The target is a protein containing an L,D-transpeptidase catalytic domain, from an unclassified Armatimonadota bacterium.

Target sequence: MADETRDAIYVDLSNRSRQRLYRQKDGELVQVAICSGSSTNSMRASTRCGGRIHDHPGWFQIIQKDAGHVSTLNPEWRMHYGMRFHKAHFIHATSRSMYRRLGRPASHGCIRLHRTDAQKLYAKSRVGDWVKVY

Starting binder, a 71-residue minibinder with three helices: QLTDEEAEDLIEEVLTSVEAVVESEDAKRLLRKIVATYKKARAEGDRERRQAYLREALRLSSEFMERPIDQ

In silico complex, binder last:
């Protein structure tokens, strides 16, 4: 599972006390980041069976990037280093108030990262890059 | 359990993230309902009532996140 060799972002949510994101590039592990995925089991089960983009469950592609999205509903609502991979689910930087929850479930389907990890991942990722969620 | 601030952050994440994909009038109506419920939570001084509004806004946010992208 964590030993997959295909170039991709691997999001391992299977251990609810130690959620981790890994990036593989050219056969090498090039990034490891603490992350937080959905706090509901239904969303985790959905992503294991979803992924209409390819034949394997839990595989998605980045479909949109937005480095600094600002809500038109309230200019104080922002999402930094966002990469959408499924529906309205983004990999993105989490707010400072949620840093204490990193590594444990804390979203409605988005994958939250520390800002520095999100920035690094965003800079190295492209639309079409593969994302696998466990 | 989430603190009030953590619940607010999760709701605001949903409100910010879904804007990128909301197209249908049905999705826009659900979004407005989440916003209205969240505003009630933010204005509520009674702790139990505030938490009830936050739980409802979270429930609606989860409902939104389960919608197909084309709706």
């Amino acid at each position: 599972m964590a030993d997959e060799t295909r170039d991709a972002i691997y999001v391992d949510l299977s251990n609810r006390s130690r959620q981790r994101l890994y990036r593989q590039k050219d056969g090498e592990l090039v990034q490891v980041a603490i992350c937080s995925g959905s706090s509901t089991n239904s969303m985790r089960a959905s992503t294991r069976c979803g992924g209409r983009i390819h034949d394997h469950p839990g595989w998605f592609q980045i479909i949109q990037k937005d480095a600094g999205h600002v809500s038109t509903l309230n200019p104080e609502w922002r999402m930094h280093y966002g990469m959408r991979f499924h529906k309205a689910h983004f990999i993105h930087a989490t707010s400072r108030s949620m840093y204490r929850r990193l590594g444990r479930p804390a979203s409605h389907g988005c994958i939250r990262l520390h800002r520095t990890d999100a920035q690094k991942l965003y800079a190295k990722s492209r639309v079409g890059d593969w994302v696998k969620v466990y | 359990q989430l603190t009030d601030e953590e619940a607010e952050d999760l709701i605001e994440e949903v409100l910010t993230s879904v804007e990128a994909v909301v197209e249908s009038e049905d999705a826009k109506r659900l979004l407005r309902k989440i916003v209205a419920t969240y505003k009630k939570a933010r204005a509520e001084g009674d702790r139990e009532r505030r938490q009830a509004y936050l739980r409802e806004a979270l429930r609606l946010s989860s409902e939104f996140m389960e919608r197909p992208i084309d709706q």

The site spans target strands (His69, Phe90, His92, Arg112), loops (Trp77, Lys87, His108) and a helical stretch (Met98, Arg100, Arg101). All structures and binding changes here come from computation, not experiment. Each variant is compared with the reference, the best design so far.

## Variant 1

Leu2, near the binder's N-terminus, rests against target Arg101. What does L2A do?

Prediction: The mutation is predicted to be harmless, and the starting design remains the reference. Ala2 has no lasting contact with the target, so this peripheral interaction seems dispensable.

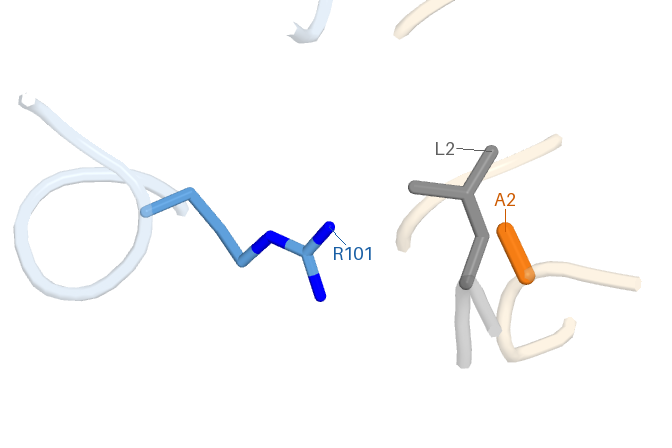
L2A beside Arg101, with the old side chain gray, the new one orange and target residues blue. Throughout, dashed lines are the polar contacts of just the one model drawn; the text counts only contacts that most of the models share.

## Variant 2

Val21, in the binder's first helix, touches target Arg84 and Ala88. How does V21A fare?

Prediction: Computed binding goes down. Ala21 keeps both neighbours and adds target Phe90, but a lone methyl group probably fills the space less well.

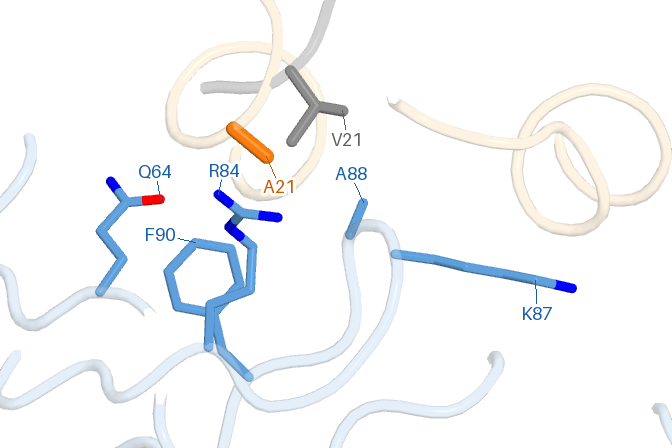
V21A with target Arg84, Lys87, Ala88 and Phe90.

## Variant 3

What if V21Y puts an aromatic ring in place of that same valine, next to target Arg84 and Ala88?

Prediction: Predicted affinity is about the same, and the reference stays. Tyr21 lies against target Lys87 instead, where its ring may make up for the valine's lost contacts.

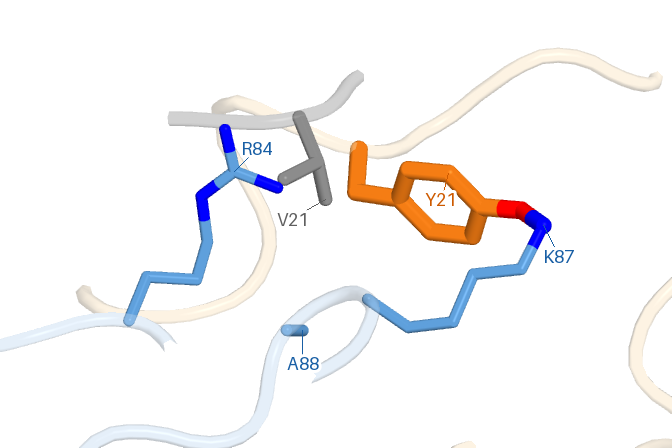
V21Y with target Arg84, Lys87 and Ala88.

## Variant 4

Ser62, in the binder's third helix, hydrogen-bonds to target His108. What follows from S62N?

Prediction: Computed binding holds steady, so serine is retained. Asn62 preserves the hydrogen bond and leans against the histidine, suggesting that either small polar residue serves.

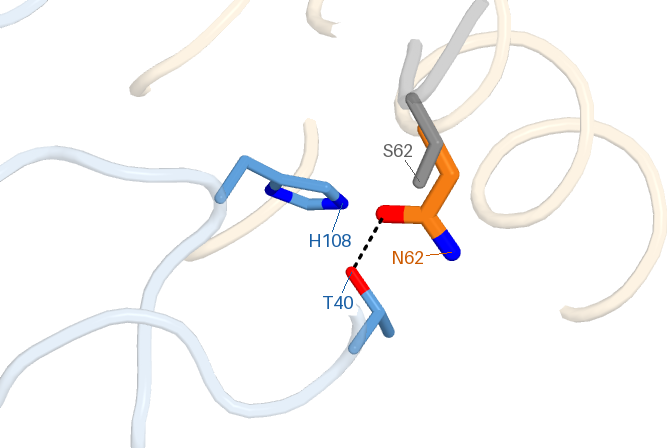
S62N with target Thr40 and His108.

## Variant 5

Binder Thr16, in the first helix, touches target His69, Ser71, Trp77 and Arg78, with a backbone hydrogen bond to His69. What is the effect of T16V?

Prediction: Predicted affinity increases, and this variant becomes the reference. Val16 keeps those contacts and adds target Val70 and Met79, while binder Val35 reaches target Trp77. Exchanging a hydroxyl for a methyl probably suits this enclosed, partly hydrophobic pocket.

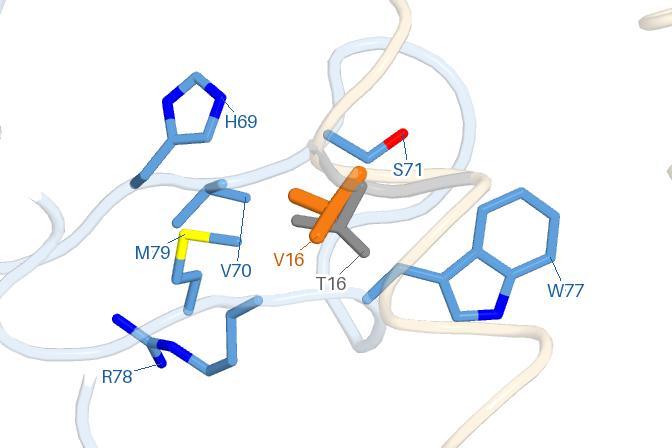
T16V among target His69, Val70, Ser71, Trp77, Arg78 and Met79.

## Variant 6

Asp70, in the binder's C-terminal tail, has no persistent target contact. Does D70N matter?

Prediction: The mutation is predicted to be helpful and joins T16V in the reference. Asn70 makes a backbone hydrogen bond with target His89, and binder Gln71 makes others with target His86 and Lys87. Removing the charge may let the tail settle differently, though these backbone bonds do not establish the cause.

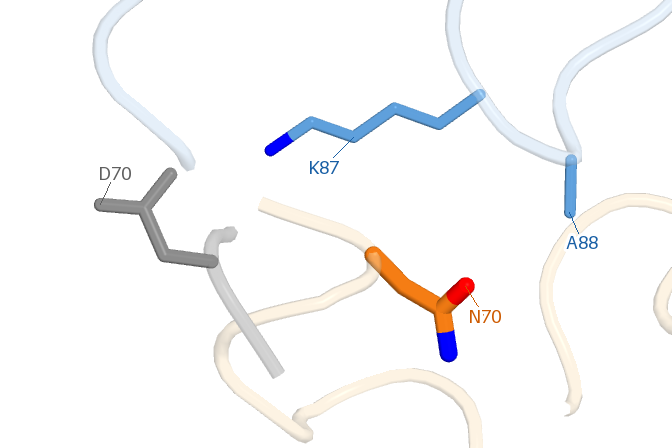
D70N near target Lys87 and Ala88, with the old binder superimposed on the new pose.

## Variant 7

Leu15, in the binder's first helix, lies against target Trp77. What happens with L15F?

Prediction: Predicted affinity decreases sharply. Phe15 touches target Ser71 and Leu73 as well as Trp77, but the binder shifts, and its Val16 loses contact with target Val70 and the hydrogen bond to His69. The ring may be too bulky for the original fit.

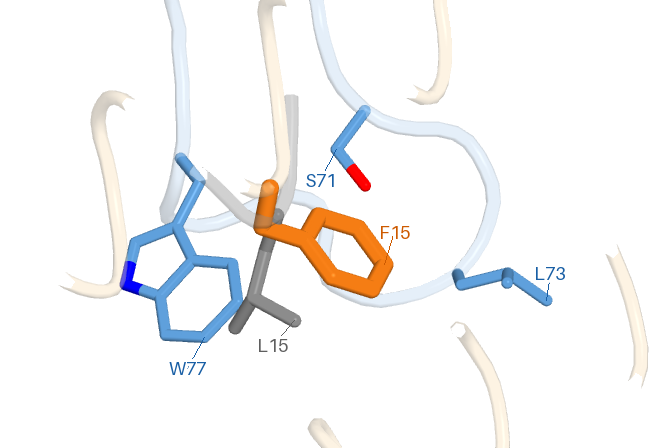
L15F with target Ser71, Leu73 and Trp77.

## Variant 8

Glu13, in the binder's first helix, forms a salt bridge with target Arg112, hydrogen-bonds to His92 and touches Cys110. How does the charge reversal E13K turn out?

Prediction: It is predicted to weaken binding greatly. Lys13 finds hydrogen bonds to target Ser95 and the Arg78 backbone, but the salt bridge is gone. A positive charge near Arg112 is probably unwelcome.

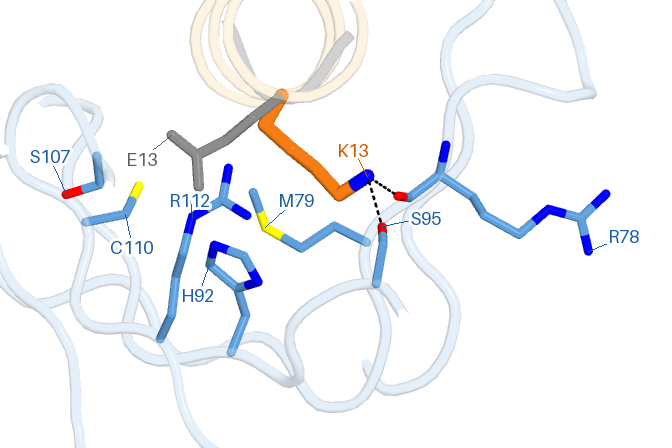
E13K with target Arg78, Met79, His92, Ser95, Cys110 and Arg112.

## Variant 9

Pro68, in the binder's tail, only grazes target Lys87. What does P68R bring?

Prediction: Predicted affinity is essentially unchanged, and proline stays. Arg68 finds no stable partner. The tail's hydrogen bonds to target His86 and His89 disappear, which suggests they are not essential.

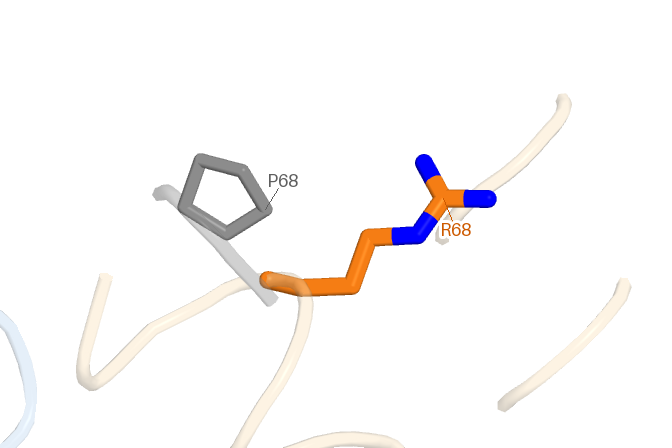
P68R with the old binder superimposed on the new pose and no target residue near enough to draw.

## Variant 10

Ser17, in the binder's first helix, sits against target Phe90. What comes of S17N?

Prediction: Computed binding goes down steeply. Asn17 still touches Phe90, and the contacts offer no explanation. A larger polar group may be hard to accommodate beside the ring.

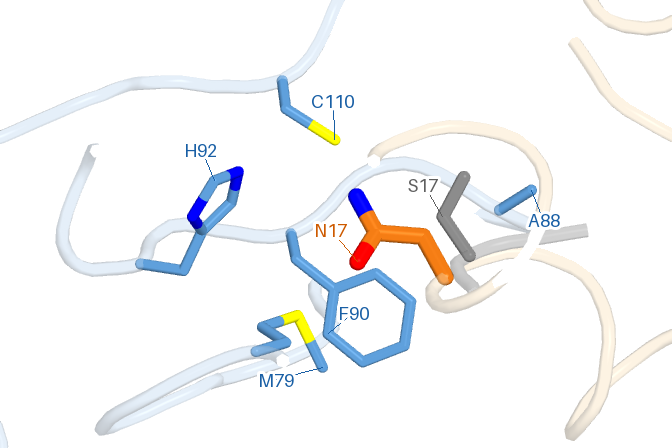
S17N with target Met79, Ala88, Phe90, His92 and Cys110.

## Variant 11

Met65, in the binder's third helix, contacts target His108. How does M65V compare?

Prediction: Predicted affinity is lower. Val65 still reaches His108, while the tail loses its hydrogen bonds to target His86 and His89. A short, branched side chain may fit the histidine less well than flexible methionine, and it is less favorable in a helix.

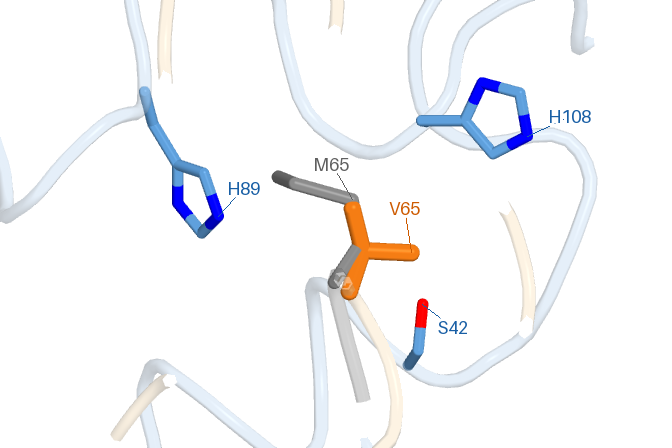
M65V with target Ser42, His89 and His108.

## Variant 12

Binder Val16 nestles among target His69, Val70, Ser71 and Trp77 to Met79. With Asn70 now in the binder, what does the reversal V16T do?

Prediction: The mutation is predicted to be very harmful. Thr16 retains only the backbone hydrogen bond to His69 and contact with Ser71. As in variant 5, the pocket appears to prefer a nonpolar side chain.

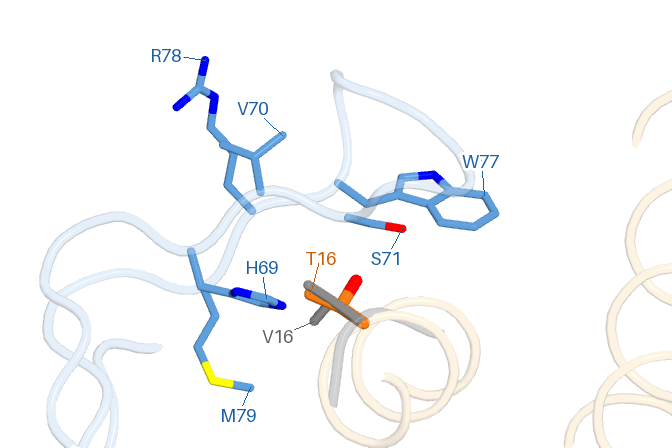
V16T among target His69, Val70, Ser71, Trp77, Arg78 and Met79.

## Variant 13

Ala20, in the binder's first helix, touches target Arg84. What happens when A20G removes its methyl group?

Prediction: Computed binding stays level, and the reference is kept. Gly20 has no regular target contact, but binder Ser17 gains a backbone hydrogen bond to Arg84. The methyl either contributes little or is compensated for.

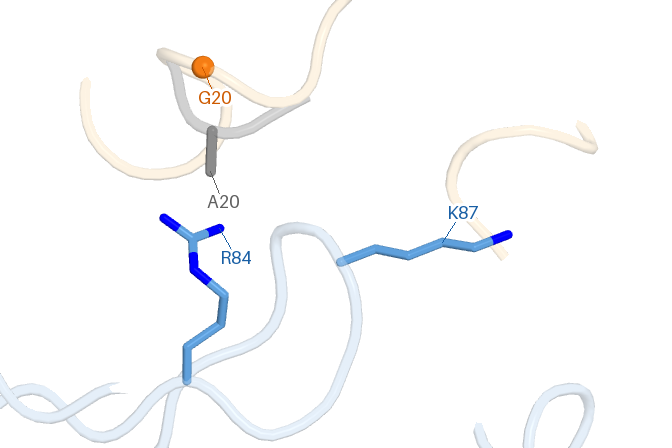
A20G with target Arg84 and Lys87.

## Variant 14

Glu6, early in the binder's first helix, lies along target Met98 and Arg101 and forms salt bridges with Arg100 and Arg101. What is the result of E6D?

Prediction: Predicted affinity is much lower. Asp6 keeps both salt bridges but no longer nestles against Met98 and Arg101. The binder moves, losing its hydrogen bonds from Asp9 to target Ser95 and from Val16 to target His69. The shorter side chain may drag the helix out of place to reach the arginines.

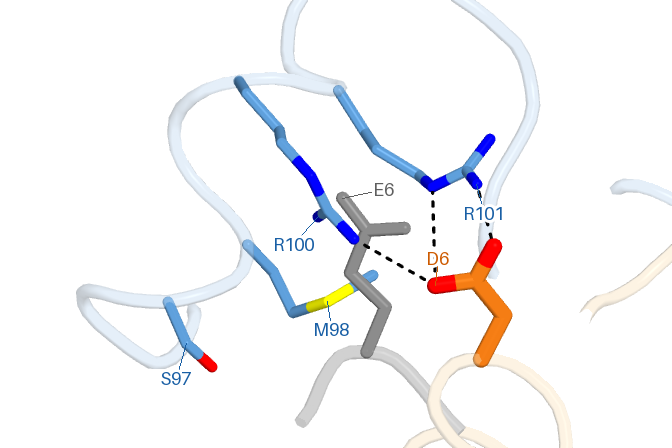
E6D with target Ser97, Met98, Arg100 and Arg101.

## Variant 15

In the current reference, binder Val21 touches target Lys87 and Ala88. How does V21D perform?

Prediction: It is predicted to weaken binding. Asp21 forms no lasting contact, despite the nearby lysine. Taken with alanine and tyrosine, this suggests that the position needs some nonpolar bulk.

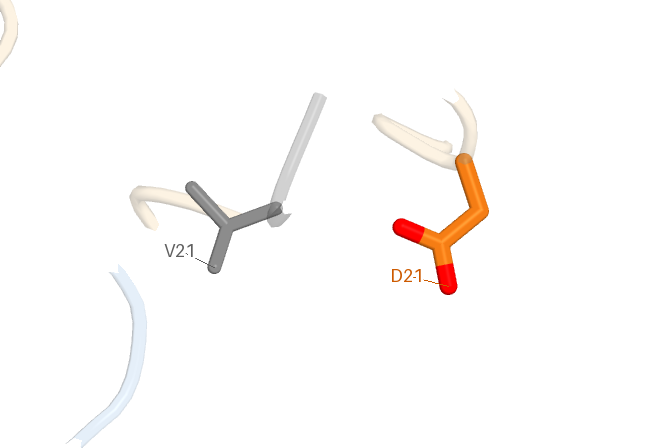
V21D with the old binder superimposed on the new pose and no target residue within drawing range.

## Variant 16

Binder Ala20 rests beside target Arg84. What does the long, positively charged side chain of A20R do there?

Prediction: Predicted affinity decreases. Arg20 forms a salt bridge with target Asp66 and touches His69, but binder Val16 and Val21 lose contact with target Val70 and Lys87, respectively. Since glycine is tolerated, arginine's size or charge probably disturbs the surrounding fit.

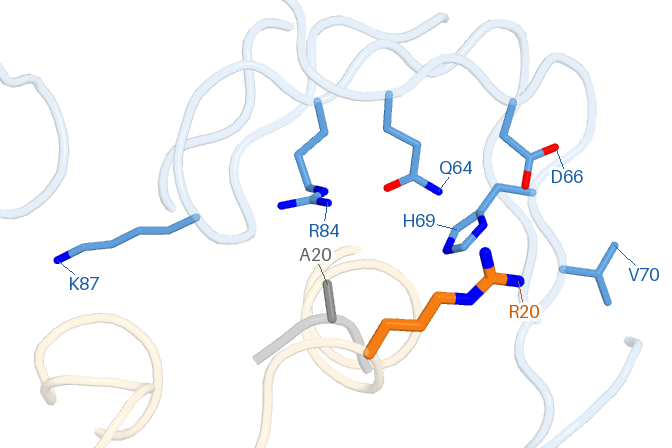
A20R with target Gln64, Asp66, His69, Val70, Arg84 and Lys87.

## What the target wants

The best design carries T16V and D70N. Its predicted affinity is far higher than the starting design's, and its interface is modelled with confidence.

Final sequence: QLTDEEAEDLIEEVLVSVEAVVESEDAKRLLRKIVATYKKARAEGDRERRQAYLREALRLSSEFMERPINQ

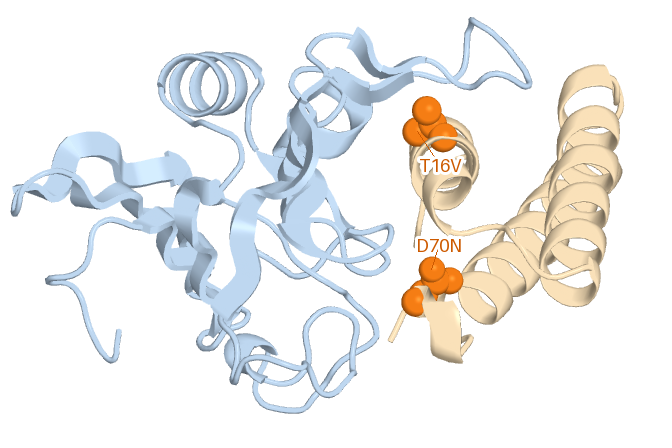
The final complex, with the target pale blue, the binder pale orange and the side chains changed by T16V and D70N as orange spheres.

The binder's first helix carries most of the interface. The predictions favor glutamate at binder position 13, facing target His92 and Arg112, and at position 6, where length seems to matter as well as charge for target Arg100 and Arg101. They favor valine at 16, in the pocket between target His69 and Met79, leucine at 15 against target Trp77, and a small serine at 17 against target Phe90. Binder position 20 does best when small, and 21 with valine or tyrosine.

Elsewhere on the binder, the predictions favor methionine at 65 and serine or asparagine at 62, both beside target His108, and asparagine over aspartate at 70. Positions 2 and 68 tolerate the mutations tried.

The changes to avoid, by these predictions, are a positive charge at binder position 13 or 20, extra bulk at 15 or 17, a hydroxyl at 16, aspartate at 21, and shorter side chains at 6, 21 or 65.